The site on this helix-turn-helix domain protein from Planctomycetaceae posed a mixed chemical problem: a binder had to cover aliphatic and aromatic side chains spread over several helices while accommodating the charges and exposed backbone around them.

Target sequence: MRDRKTLKVTQKEVTQAFSVGDWGIRYPPLLSIDQAADLLQVPKATIYQWNSEGKLTGCVQRLGKHLRFLRDRLVLKLMSKGV

Starting minibinder, 94 residues: DENAIALITFIYIKLKLSVELRDYLNKKAAKNMRKLLKEFRKEISDKRIAKLLDNIIDDLKDIIKSISEKSFEDLEKDVEKFNKDRKKVKKALQ

Here is the predicted structure of the unmutated complex.
Amino acid sequence: MRDRKTLKVTQKEVTQAFSVGDWGIRYPPLLSIDQAADLLQVPKATIYQWNSEGKLTGCVQRLGKHLRFLRDRLVLKLMSKGV
Amino acid sequence: DENAIALITFIYIKLKLSVELRDYLNKKAAKNMRKLLKEFRKEISDKRIAKLLDNIIDDLKDIIKSISEKSFEDLEKDVEKFNKDRKKVKKALQ
Repeated sequence: MRDRKTLKVTQKEVTQAFSVGDWGIRYPPLLSIDQAADLLQVPKATIYQWNSEGKLTGCVQRLGKHLRFLRDRLVLKLMSKGV
Repeated sequence: DENAIALITFIYIKLKLSVELRDYLNKKAAKNMRKLLKEFRKEISDKRIAKLLDNIIDDLKDIIKSISEKSFEDLEKDVEKFNKDRKKVKKALQ
């Protein structure tokens, strides 16, 4: 029996992981596009493309004219399926 | 302690993202993460936890080799083994 539930990283585990060293300062809970691109090691254009395709549903907020990314939700979504 | 499991989980997140996004971690970055984990290992006196951490440190050695050889199949398998060993540490610390 495949044990996918016991192998999943929980939201609490993700939050705790970013508490190590200065990673919570470098990658705050609400990421700019620059911070998201650095965290994921992909170009900014790629993240915008994923968002336009609806692949980041639940991971994005608008702050005025700018997109912001919910760090923990973004990480959890991409870890489970990718894009 | 709890800082060790938080560090191991962060390392897993970066490794898993590399697998799911089909990017490789920088070899230098992977070596630095292994070095940092070895520093935490020095502070662990519980022999059971220490052995489990040694297994994880060895898993990172295999992952660094897979990055160097540019083998996605080996990287994917090595990262899965890392996560299984991470869960053992988590359970031991509950």

All structures and binding effects here were computed, not measured, and may be mistaken.

In the starting model, binder helix 1 lay across a largely nonpolar surface that included target Ala17, Phe18, Trp23, Leu40, Trp50 and Met79. Helix 4 met target Glu13 and the loop from Thr6 to Lys8. Each mutant was made from the current lead, the best design up to that point, and compared with it.

The first mutation, K14H, replaced a helix 1 lysine that hydrogen-bonded to the backbone of target Leu39. The mutant ranked far worse than the starting design. It could not be placed reliably on the target, but the shorter histidine plausibly failed to reach that backbone.

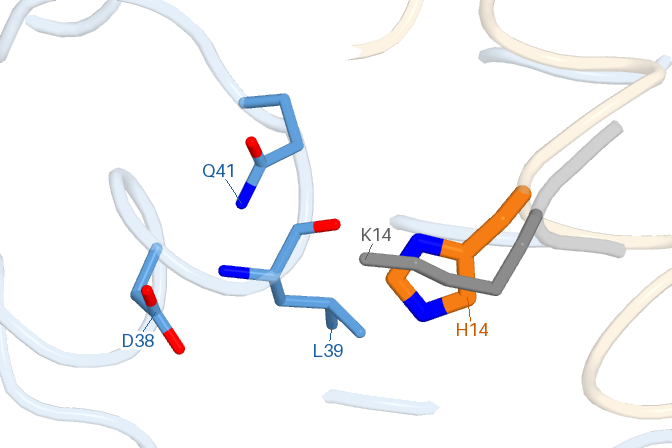
K14H near target Asp38, Leu39 and Gln41, with the old side chain in gray, the new one in orange and target residues in blue. Dashes in these pictures mark polar contacts in a single prediction; the text goes by what most predictions agree on, which may be fewer bonds.

K16I and K90N together changed a helix 1 lysine resting against target Met79 and a helix 4 lysine that lay against target Glu13 in a salt bridge. The pair came out far behind in the prediction, with no dependable bound structure. Losing the charge pair may have mattered, although neither mutation was tested alone.

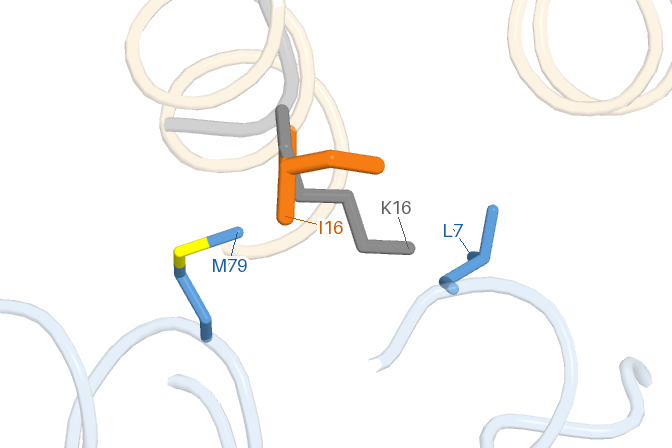
K16I with target Leu7 and Met79.

K14L removed the lysine bonded to target Leu39, while A92K changed a helix 4 alanine with no consistent target contact. This was a much poorer predicted binder, and its placement was uncertain. A leucine side chain cannot donate a hydrogen bond, which offered one explanation, though A92K could have contributed.

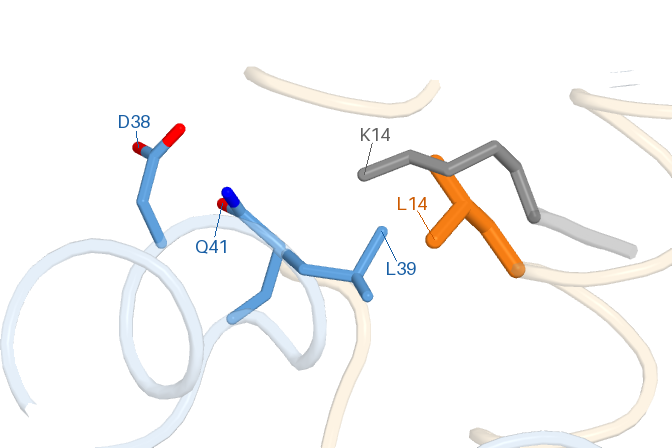
K14L beside target Asp38, Leu39 and Gln41.

In helix 2, L36E put an acid in place of a leucine that had no lasting contact with the target. The modelled interaction got far weaker, and no trustworthy complex emerged. Direct contacts did not explain this; the added charge may have disturbed the binder's own packing.

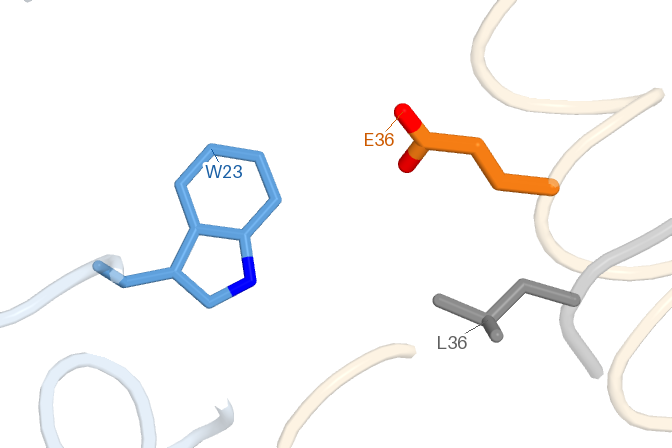
L36E and target Trp23.

F10A removed the helix 1 ring that nestled against target Ala17, Phe18 and Trp23. The mutant ranked far worse, and the prediction settled on no clear binding arrangement. A methyl group probably left much of this hydrophobic patch uncovered.

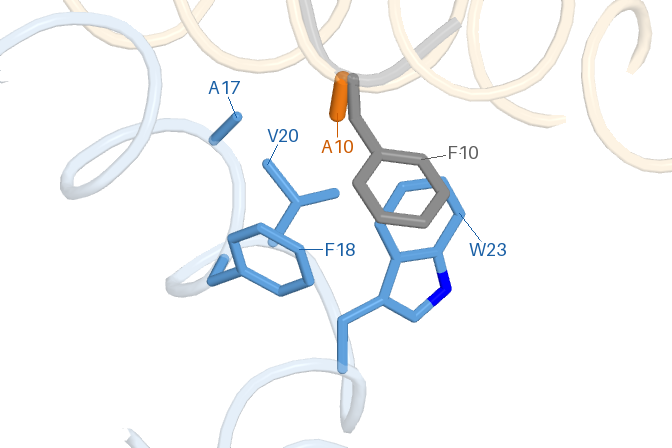
F10A with target Ala17, Phe18, Val20 and Trp23.

K87L replaced a helix 4 lysine that lay against target Thr6 and Leu7 and hydrogen-bonded to the backbone of Thr6 and Lys8. It came out ahead in the prediction and became the current lead. The leucine made no persistent target contact, so the contacts did not account for the gain. Leucine may have stabilized the helix or relieved crowding among the binder's positive charges.

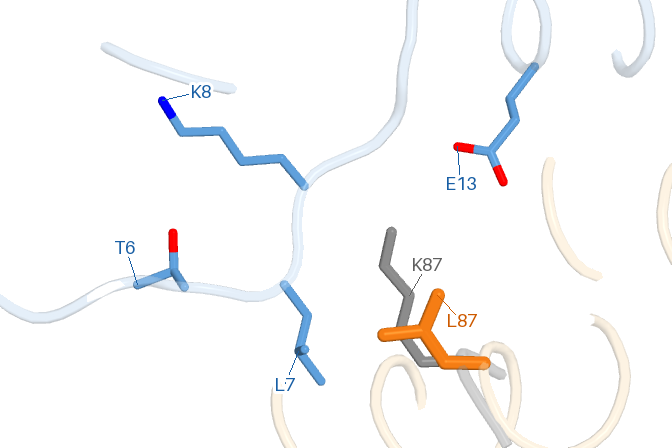
K87L near target Thr6, Leu7, Lys8 and Glu13.

I5F and E20I both fell in helix 1, where Ile5 had no regular target partner and Glu20 leaned on target Met79. The modelled interaction got stronger, and both mutations were carried forward. Binder Phe5 now lay against target Glu13 and Ile20 kept the Met79 contact, while binder Leu17 lost touch with target Leu40. Either the added ring surface or a nonpolar neighbor for the methionine could have helped.

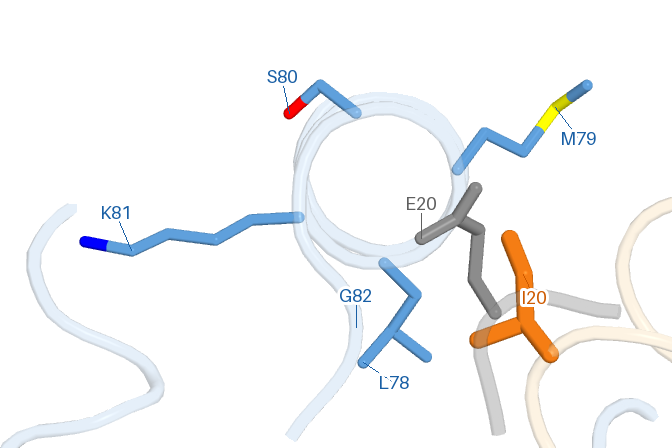
E20I beside the target stretch from Leu78 to Gly82.

F10L exchanged the ring facing target Ala17, Phe18 and Trp23, and K90R exchanged the lysine paired with target Glu13. This mutant ranked worse than the current lead. Leucine reached the same patch, and arginine kept the salt bridge while adding a hydrogen bond to the backbone of target Lys8. Target Trp23 now touched binder Lys14 instead of binder Leu7. Loss of the aromatic ring was a plausible cost, but could not be separated from the arginine's effect.

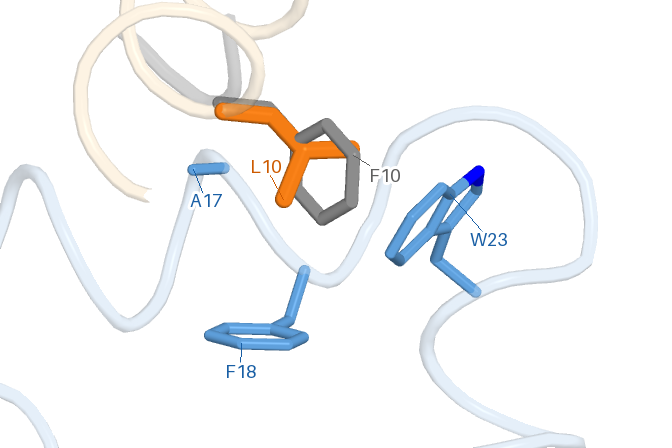
F10L with target Ala17, Phe18 and Trp23.

K14H was then made in the current lead, where the lysine still bonded to the backbone of target Leu39. The result was a poorer predicted binder. This time the complex could be interpreted, and histidine only grazed Leu39, supporting the idea that the bond needed lysine's reach.

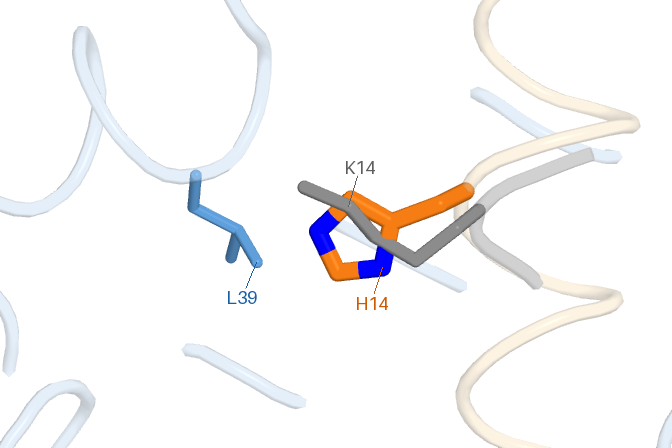
K14H and target Leu39.

R86Y substituted tyrosine for a helix 4 arginine that formed a salt bridge with target Glu13. In the prediction it came out far behind. Tyrosine settled against target Val9, binder Lys90 gained a hydrogen bond to the backbone of target Lys8, and binder Asn83 lost its bond to the backbone of target Leu7. The new contacts apparently could not replace the charge pair.

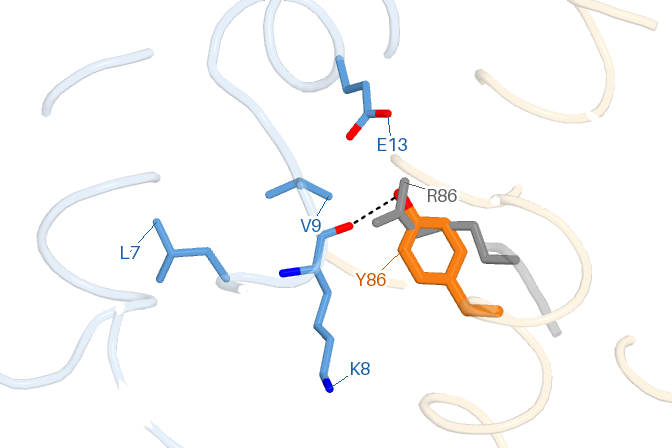
R86Y among target Leu7, Lys8, Val9 and Glu13.

With F10V, a small branched side chain took the place of the ring against target Ala17, Phe18 and Trp23. The modelled interaction became much weaker. Valine retained those partners and binder Ala6 gained target Val20, but binder Phe5 and Thr9 lost target Glu13, and binder Ile13 lost target Val14. Helix 1 may have shifted to accommodate the smaller residue.

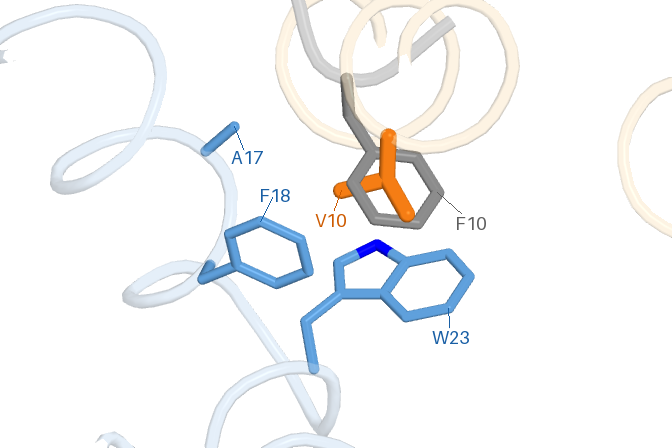
F10V facing target Ala17, Phe18 and Trp23.

D23N changed an aspartate in the loop after helix 1 that only brushed target Gln41. The mutant ranked better and became the current lead. Asparagine hydrogen-bonded to the Gln41 backbone, although binder Leu7 lost its contact with target Trp23. An amide can donate a hydrogen bond where a carboxylate cannot, which likely suited this stretch of backbone.

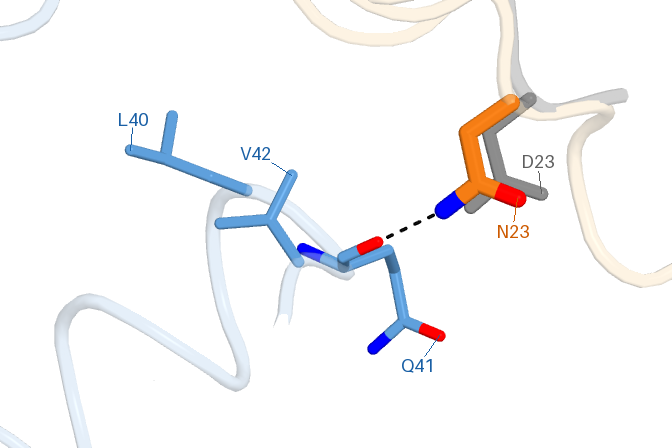
D23N near target Leu40, Gln41 and Val42.

A6G and K14M altered a helix 1 alanine lightly touching target Gln16, Ala17 and Val20, and the lysine bonded to target Leu39. Together they came out behind in the prediction. Glycine skimmed Ala17 and Val20, methionine touched Leu39 without the hydrogen bond, and binder Ile13 lost target Val75. Length without a donor seemed insufficient at position 14, though glycine could also have loosened the helix.

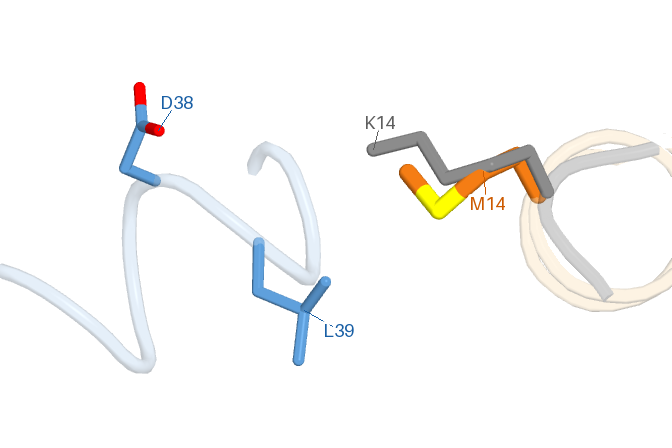
K14M beside target Asp38 and Leu39.

F10I placed isoleucine where phenylalanine met target Ala17, Phe18 and Trp23. It was a far poorer predicted binder. Isoleucine touched the same residues, and binder Lys14 gained contact with Trp23. Keeping the same neighbors was evidently not enough, perhaps because a broad, flat ring fitted the target's aromatics more closely.

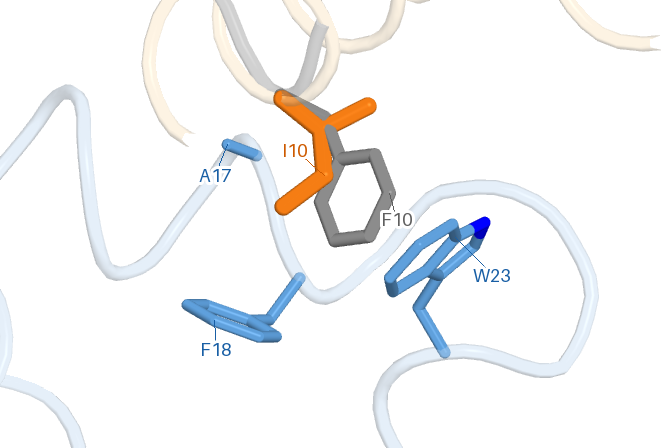
F10I with target Ala17, Phe18 and Trp23.

N83S shortened a helix 4 asparagine that by now made only glancing contact with target Leu7. The ranking was essentially unchanged, and the mutation was not kept. Serine was similarly marginal against target Lys8, suggesting that this position contributed little.

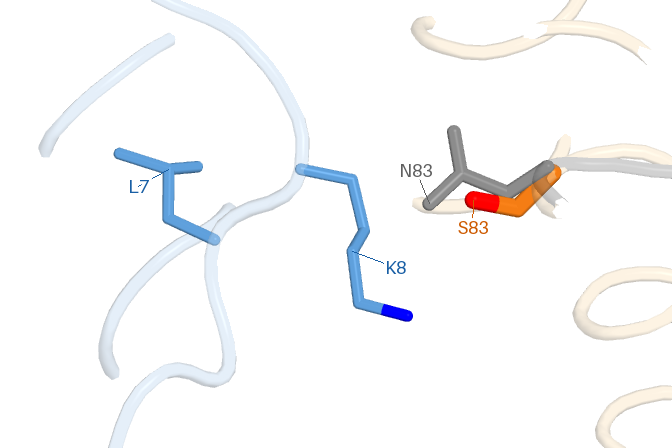
N83S near target Leu7 and Lys8.

Y12I and L21M changed a helix 1 tyrosine lying against target Val9 and Met79 and a leucine against target Leu40 and Trp50. The mutant came out about level in the prediction, so the current lead stayed. Isoleucine met target Leu7 instead, while methionine kept the leucine's partners and added target Val42 and Leu78. Binder Lys16 and Arg86 also engaged target Leu7, and binder Met33 reached target Trp23, but binder Leu17 lost target Leu78 and Met79. Gains and losses may have cancelled.

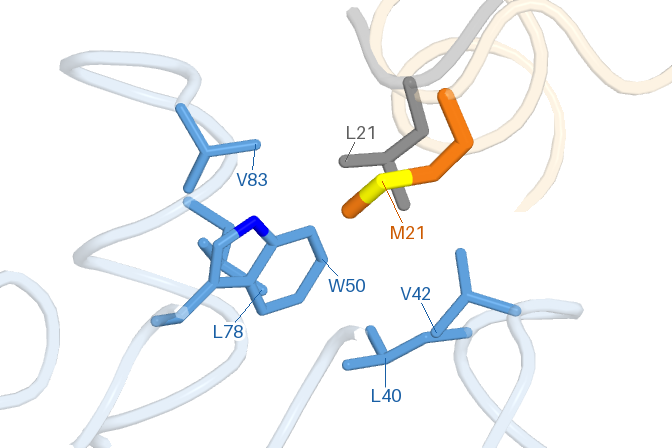
L21M among target Leu40, Val42, Trp50 and Leu78.

In helix 4, E73L replaced a glutamate without a stable target contact, and R86A removed the arginine paired with target Glu13. The modelled interaction got weaker. Binder Leu73 stayed off the interface and Ala86 scarcely reached target Leu7, while binder Leu7, Asn83 and Leu87 picked up target Trp23, Thr6 and Lys5, respectively. As with R86Y, the missing salt bridge was the likely cost, though E73L could not be excluded.

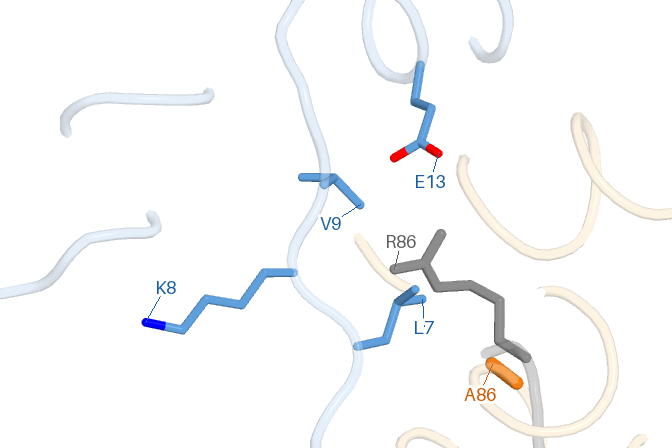
R86A with target Leu7, Lys8, Val9 and Glu13.

L36S put serine in place of the helix 2 leucine, which still had no regular target partner. It ranked about the same and was not carried forward. Serine also stayed out of steady contact, while binder Met33 met target Trp23. This suggested that L36E had suffered from its charge more than from losing leucine, although the two were made in different leads.

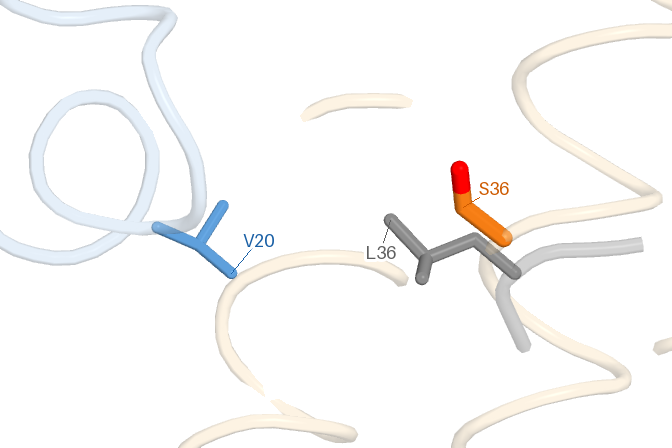
L36S and target Val20.

E76D shortened a helix 4 glutamate in faint contact with target Met1. Predicted binding hardly changed, and the current lead was retained. Aspartate had no consistent target partner, as might be expected of a conservative change at the rim.

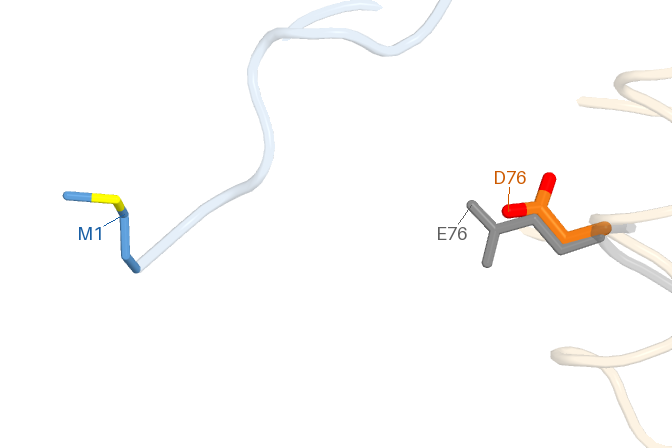
E76D and target Met1.

The best design overall was the D23N mutant, which also carried K87L, I5F and E20I. It ranked far better than the starting design, and its interface was predicted with confidence.

Final sequence: DENAFALITFIYIKLKLSVILRNYLNKKAAKNMRKLLKEFRKEISDKRIAKLLDNIIDDLKDIIKSISEKSFEDLEKDVEKFNKDRLKVKKALQ

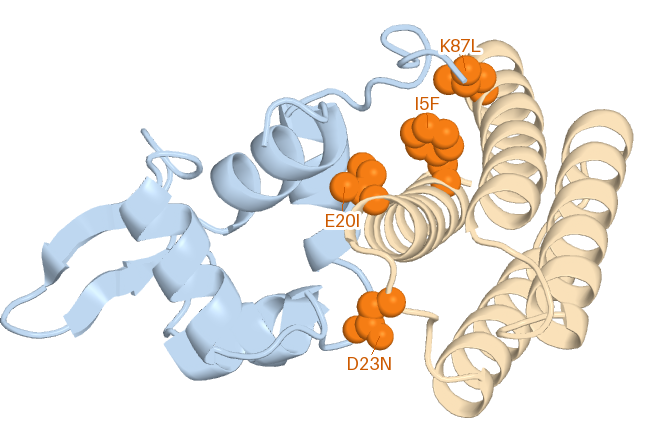
The whole final complex, with the target in pale blue, the binder in pale orange and the side chains changed by I5F, E20I, D23N and K87L as orange spheres.

The predictions favored a mostly hydrophobic face on helix 1, anchored by Phe10 against target Ala17, Phe18 and Trp23. Binder Tyr12, Ile13, Lys16, Leu17 and Ile20 surrounded target Met79, and binder Leu21 covered target Leu40 and Trp50. An aromatic residue at position 5 and a nonpolar one at 20 were favored as a pair. Binder Thr9 lay against target Glu13 and Ala17, while binder Leu7 and Phe40 met target Val20.

Around that face, the predictions favored specific polar partners: a long donor, Lys14, for the backbone of target Leu39; a neutral amide, Asn23, for the backbone of target Gln41; and the positive charges of Arg86 and Lys90 for target Glu13, with clearer evidence for Arg86. Leucine was preferred to lysine at binder position 87 despite giving up hydrogen bonds, and positions 76 and 83 tolerated small changes.

The changes to avoid, by these predictions, were an aliphatic residue at binder position 10, histidine or a nonpolar residue at 14, loss of the positive charge at 86 and, at least in the starting design, glutamate at 36.